Q: How does a nanobody grip a surface where charged side chains lie beside prolines and aromatic rings? The target is a bacterial non-canonical purine NTP pyrophosphatase.

Target sequence: MKVLLASGNPGKIEEYTKFLSEAGIEIETLKSLDIKNGFEERGQTFTENAQGKAIYYYQIAKIPTIAEDSGLEIDYLNGEPGVKSRRWLGYTLSDEEALRLLKEKIQHIPPNKRSARFTAVTCLVKSEKEIHTVHHAITGQLTDEVNKYFPPGFPYRALFIENTFRKYLMDLSEDEYSQINHRKKNIEEIIKYL

Starting nanobody, with each chain numbered sequentially: QVQLQESGGGLVQPGGSLRLSCAASGFTVSDVSMSWVRQAPGEGREWVSVIYWVDGSTYYVDSVKGRFTIARDNVKNTLYLLMDSLKSDDTAVYYCAKRRKGWPDGSIEYWGQGTQVTVSS

A model of the two together, with the target as the first chain:
């Protein structure tokens, strides 16, 4: 079975590919299918964006399609940046700009009120009438100590300590990350419909 | 046995160029995502560049965009970092790094020994 993973984020592509291939599912990417169409996120929620993206690319590729929307949600800031995680100022931020902005925002949050989470919503469009959406999150606390060792495309992880092991995500062992990995949990649920 | 051997570092003047090489054995460089990571004196590690195995896309830290190019040669099983327009701020030990397959957070499975790049007049 072939599934389109409709993401432009290579880190997301790697993670989905790992778990889907372990389940015997063959992956196509936007690049492997030479799909150059962009998707404009217009939703107010991660779910709206993930579903809209999966439906849009399903109509192009005509094979089962998986899409994701994800971001940082800060409780003190009423869930911001949320769906606007890469465009918090109204335009696409570089990793450096995003990191600098978050560090500035943290300075205005009391140290004991810095709870936050990374939420991922995964949508599978298996056919025009079969759509599945799942979500999970990694909860944690913001910190003002930057870990410059963060994955490209995931700058906010540089300022986030997760709640289970009390570490930066980059400092977790493979086994530790596997226990809290929100994408892995989403993929494990989504696979049941394939 | 996985091994990563960096070479090509050295002393260069500002504005100069270097090509770093990382000869790999024990795995195929195109089967996994590969990175260059640097560490300046007295600082933590910083991602410089990554090439993703899934689609061959490349990413760079903002400070090196347009100046550095990551590439791989599958015949020689070698990763490269082409560095142009070098600045004193680029002075660091540069490590070739093999990422864990399917681990987008950049967990490094194996590190090279590092090669020193020094940019000074």
């Amino acid at each position: 079975m072939k599934v389109l993973l409709a993401s432009g984020n290579p880190g997301k592509i790697e993670e989905y590919t790992k778990f889907l291939s372990e389940a015997g599912i063959e992956i196509e990417t936007l690049k492997s299918l030479d799909i150059k169409n962009g998707f404009e996120e217009r939703g107010q929620t991660f779910t709206e964006n993930a579903q809209g993206k999966a439906i849009y690319y399903y109509q192009i590729a005509k094979i089962p399609t998986i899409a994701e929307d994800s971001g940082l949600e800060i409780d003190y800031l009423n869930g911001e940046p949320g769906v606007k995680s890469r465009r918090w100022l109204g335009y696409t931020l570089s990793d450096e700009e995003a990191l600098r902005l978050l560090k500035e925002k943290i300075q205005h949050i009391p140290p004991n009120k810095r709870s936050a989470r990374f939420t991922a919503v995964t949508c599978l469009v298996k056919s025009e009438k079969e759509i599945h959406t799942v979500h999970h999150a990694i909860t944690g606390q913001l910190t003002d100590e930057v870990n410059k060792y963060f994955p490209p495309g995931f700058p906010y992880r540089a300022l986030f300590i997760e709640n289970t092991f009390r570490k930066y995500l980059m400092d977790l062992s493979e086994d530790e990350y596997s226990q809290i990995n929100h994408r892995k949990k989403n993929i494990e649920e989504i696979i049941k419909y394939l | 046995q996985v091994q990563l051997q960096e070479s090509g570092g050295g002393l260069v003047q500002p504005g100069g160029s270097l090509r770093l090489s990382c000869a790999a054995s024990g795995f195929t460089v195109s089967d996994v995502s590969m990175s260059w990571v640097r560490q300046a004196p007295g600082e933590g590690r910083e991602w410089v560049s990554v090439i993703y195995w899934v689609d061959g896309s490349t990413y760079y830290v903002d400070s090196v965009k347009g100046r550095f190019t990551i590439a791989r040669d599958n015949v020689k099983n070698t990763l490269y970092l082409l560095m142009d327009s070098l600045k004193s701020d680029d002075t660091a030990v540069y490590y070739c790094a093999k990422r864990r397959k399917g681990w987008p957070d950049g967990s490094i499975e194996y590190w090279g020994q590092g090669t020193q790049v020094t940019v000074s007049s």

A: It has to cover nonpolar patches while leaving charged groups either a partner or access to water. Every structure and binding effect here is inferred by computation, not observed.

Q: Do the binder swaps W53K in CDR2 and P104W in CDR3 disrupt association?

A: Yes, predicted binding is worse, so the start remains the parent. There, W53 lies against target E14 and T17, and P104 against target G11. The variant cannot be placed reliably, so either the lost CDR2 ring or the added CDR3 bulk could be responsible.

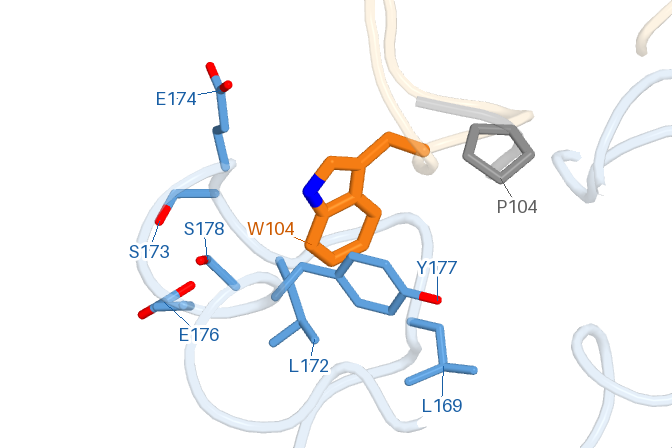
P104W is overlaid on the parent's pose near target L169, E174 and Y177, with the old side chain gray, the new orange and target residues blue. The close-ups each come from a single predicted structure, whose polar contacts are dashed; only those that persist from model to model count as bonds in the text.

Q: Following D105I and S107G in CDR3, how does the design compare?

A: It is predicted to bind better and becomes the parent. D105 has a salt bridge to target R157 and a hydrogen bond to target Y177; isoleucine gives up both but keeps contact with target P151. A nonpolar group may suit that proline, though G107, without steady contacts itself, could help by altering the loop.

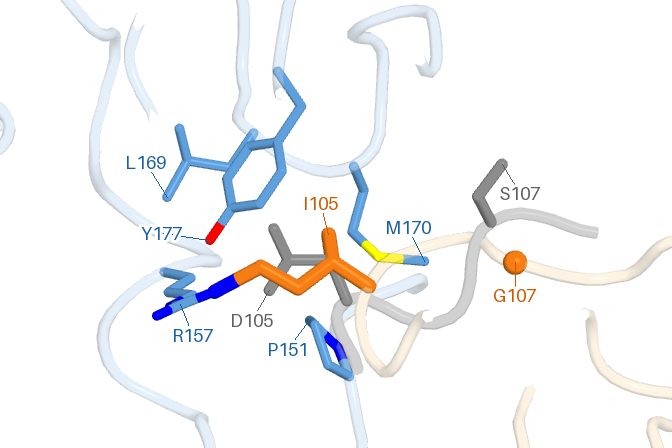
D105I and S107G are shown with target P151, R157 and Y177.

Q: Is S33H in CDR1, with I105Q, worth pursuing?

A: No, modelled binding is far worse. The swaps replace a serine hydrogen-bonded to target E14 and put a polar amide where isoleucine meets target P151. No dependable pose shows which matters.

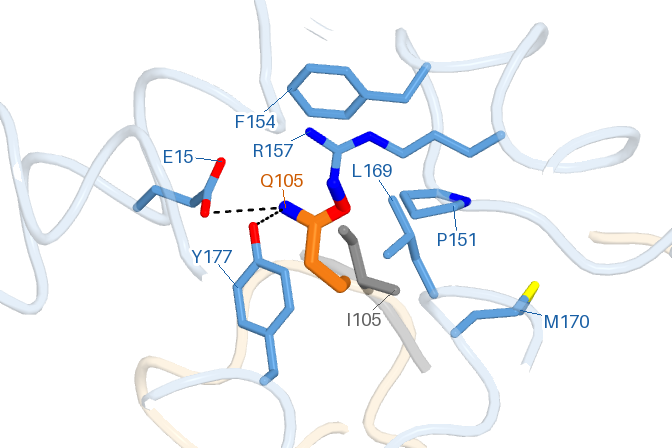
I105Q is shown among target P151, F154 and R157.

Q: How does S33H with I105G rate: better, worse or equivalent?

A: Far worse in the prediction, again with an uncertain pose. Glycine removes the side chain touching target P151. The recurring histidine may be too large beside target E14, but it is never tried alone.

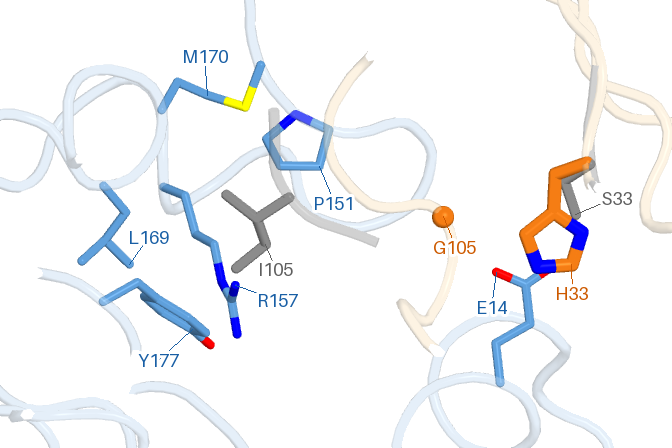
I105G and S33H are overlaid on the parent's pose near target E14 and P151.

Q: Do Y52K in CDR2 and I105Y disrupt association?

A: Yes, severely, by the prediction. The parent's Y52 rests against target P10, and aromatic rings generally pair well with proline. Losing that ring, or crowding target P151 with Y105, might explain it, but the variant's placement is unresolved.

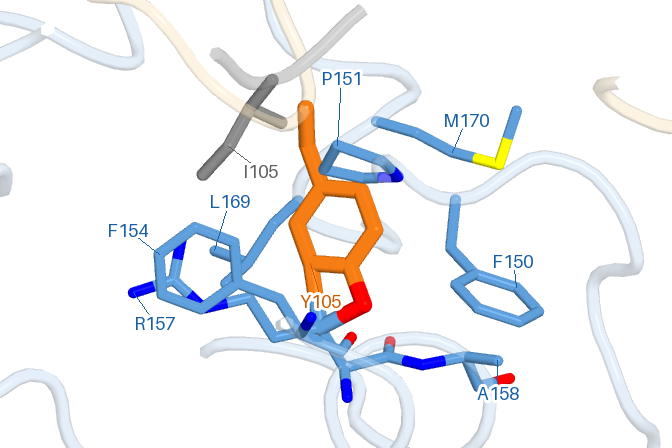
I105Y is shown with target F150, P151 and F154.

Q: How does a design with Y52R and S57D, both in CDR2, compare?

A: It is expected to bind far worse. Both positions adjoin target P10 in the parent, S57 only glancingly. Charged groups may cover a proline poorly, though there is no trustworthy pose to confirm this.

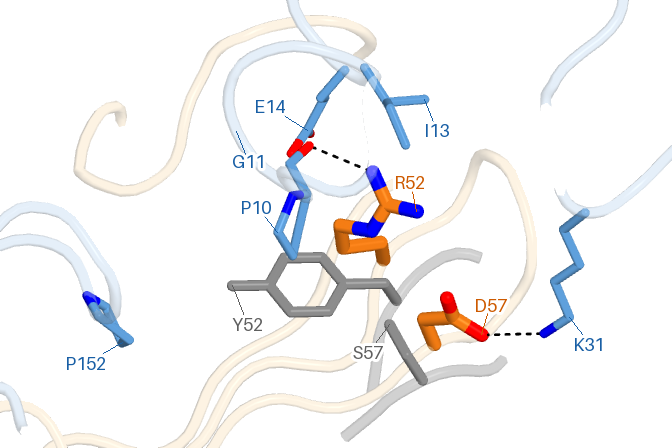
Y52R and S57D are shown near target P10, E14 and K31.

Q: Is D55G in CDR2, with R99E in CDR3, worth pursuing?

A: No, predicted binding is worse. G55 keeps the backbone hydrogen bond to target K31, which needs no side chain. R99 has no steady contact, whereas E99 puts negative charge near target E14, so repulsion is a plausible cost.

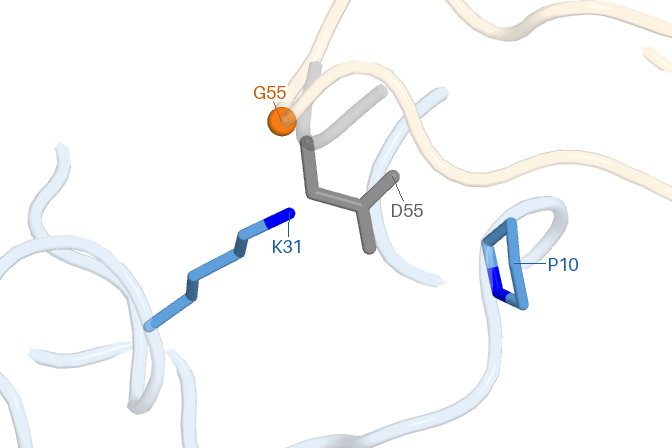
D55G is shown beside target P10 and K31.

Q: What is the verdict on V54E with D55V in CDR2?

A: A worse binder, as modelled. V54 nestles against target P10, I13 and E14, while glutamate finds no lasting contact on that partly nonpolar, partly acidic patch. V55 only grazes target K31, without the backbone hydrogen bond. Either loss could matter.

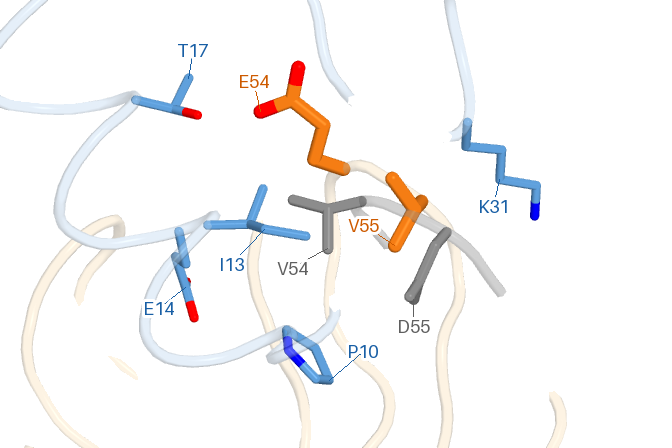
V54E and D55V are shown with target P10, I13, E14 and K31.

Q: Do Y52N and S57D disrupt association?

A: Yes, computed binding is far worse, even though D57 gains a salt bridge to target K31. N52 contacts target E14 instead of P10, and binder Y59 loses its hydrogen bond to target D95. Every replacement of Y52 so far accompanies a large drop, suggesting that its ring matters.

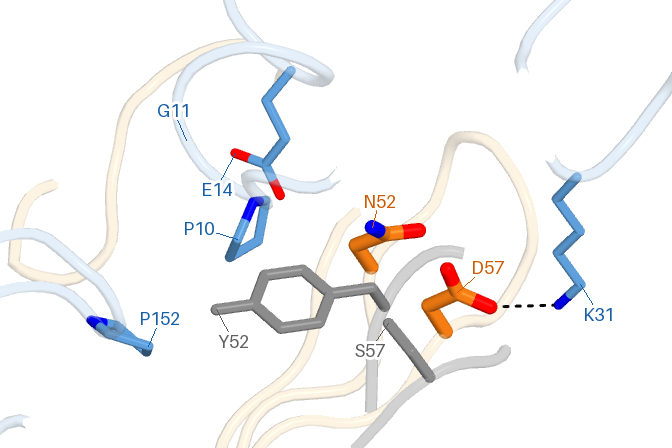
Y52N and S57D are shown with target P10, E14 and K31.

Q: Following D55P and S57G, how does binding compare?

A: It is predicted to be worse. P55 loses the backbone hydrogen bond to target K31, perhaps because proline constrains the loop. G57 skims target P10 much as serine does, and contacts gained elsewhere apparently do not compensate.

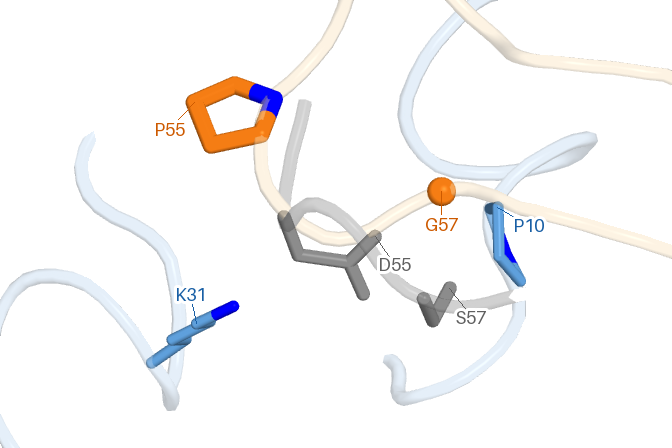
D55P and S57G are shown beside target P10 and K31.

Q: Is Y59M in CDR2, with G102A in CDR3, worth pursuing?

A: Not for binding, which is predicted to be about unchanged, so the parent stays. M59 keeps contact with target P152 but drops the hydrogen bond to target D95, hinting that this bond is dispensable. Binder position 102 touches the target only lightly either way.

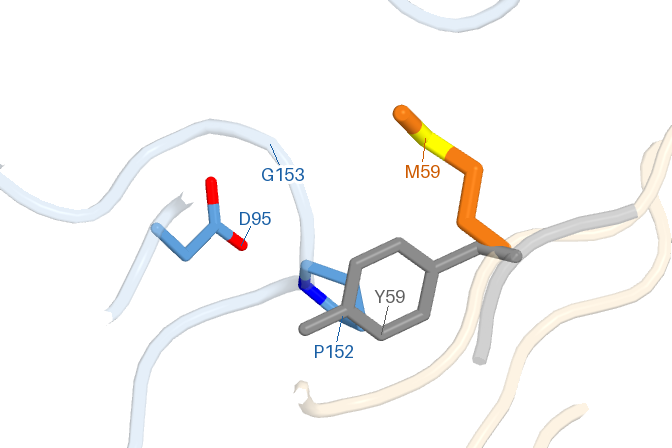
Y59M is shown with target D95 and P152.

Q: How does D55E with R99N rate?

A: A better binder by prediction, and the new parent. The longer E55 keeps the backbone bond to target K31, lies along target T29 and K31, and hydrogen-bonds to T29. N99 has no steady contact, while binder G102 gains a backbone bond to target E14. Extra reach is a plausible benefit, but neither swap is isolated.

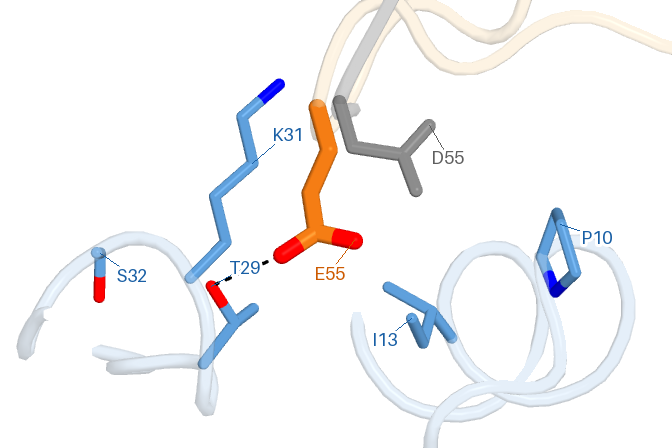
D55E is shown near target T29, K31 and S32.

Q: Do W53Y and Y59S disrupt association?

A: No, predicted association improves, and both swaps carry forward. W53 hydrogen-bonds to target E14 and touches target T17; Y53 simply rests against E14. S59 still meets target P152 but loses the bond to target D95, whose backbone now bonds to binder D62. Smaller side chains may let the binder settle differently.

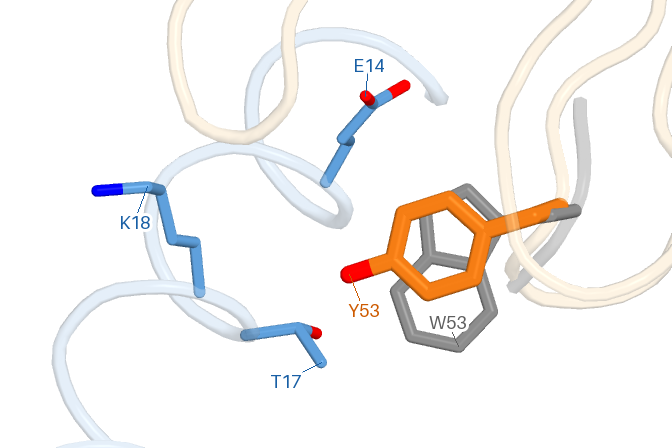
W53Y is shown with target E14, T17 and K18.

Q: With Y53S and S57D, how does the design compare?

A: It is expected to bind comparably, so the parent stays. S53 hydrogen-bonds to target E14, possibly offsetting the lost ring, and D57 contacts target P10 as serine does. Tolerance of S57D here points further toward Y52 as the cause of the earlier drops, although the parent differs.

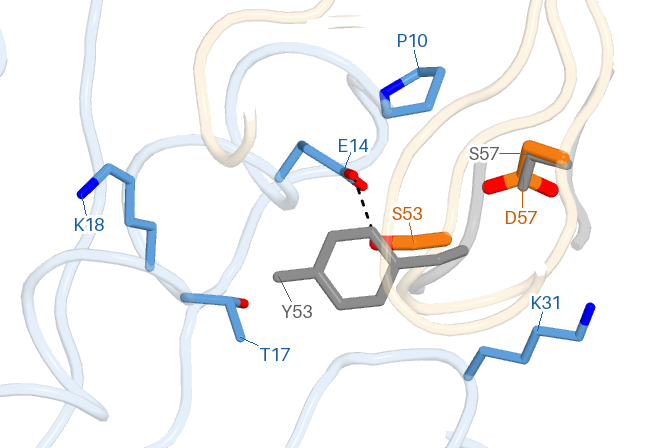
Y53S and S57D are shown near target P10, E14 and K31.

Q: Is P104L with G106L in CDR3 worth pursuing?

A: No, modelled binding is worse. L104, like the proline, only brushes the target, while L106 turns glycine's faint contacts into packing against target L169, M170 and Y177. The contacts do not explain the decline; proline and glycine may support the loop's shape.

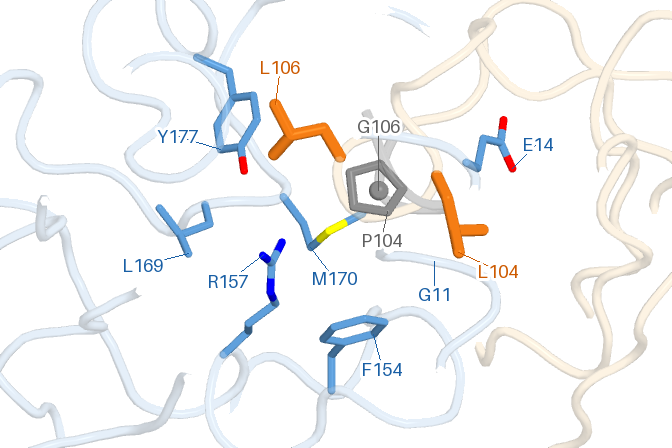
P104L and G106L are shown with target G11, L169, M170 and Y177.

Q: Which design is best overall?

A: The one carrying W53Y, D55E, Y59S, R99N, D105I and S107G. It is predicted to bind far better than the start, with a confidently modelled interface.

Its sequence: QVQLQESGGGLVQPGGSLRLSCAASGFTVSDVSMSWVRQAPGEGREWVSVIYYVEGSTSYVDSVKGRFTIARDNVKNTLYLLMDSLKSDDTAVYYCAKNRKGWPIGGIEYWGQGTQVTVSS

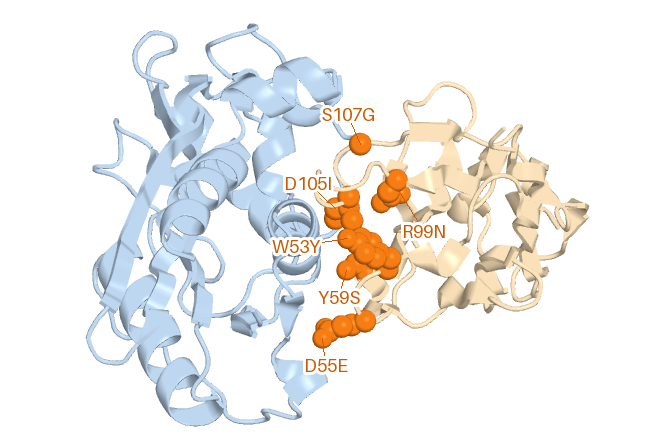
The final complex is shown with the target pale blue, the binder pale orange and side chains that differ from the start as orange spheres.

Q: What does this target want from a binder?

A: The predictions favor aromatic and nonpolar cover: binder Y52 on target P10 and G11, V54 on target I13 and T17, I105 on target P151 and F154, and W103 on target Y177. Framework W47, never swapped, spans target Y149 through P152.

They also favor well-placed polar partners: a small hydroxyl at binder 33 for target E14, glutamate at 55 to reach target T29 and K31, and R100 paired with target E174. Binder positions 53, 57 and 59 are more forgiving.

They disfavor losing the ring at binder 52, histidine at 33, acids at 54 or 99, proline or valine at 55, and added bulk at 104 and 106. Because the swaps come in pairs, each of these single-position preferences remains an inference.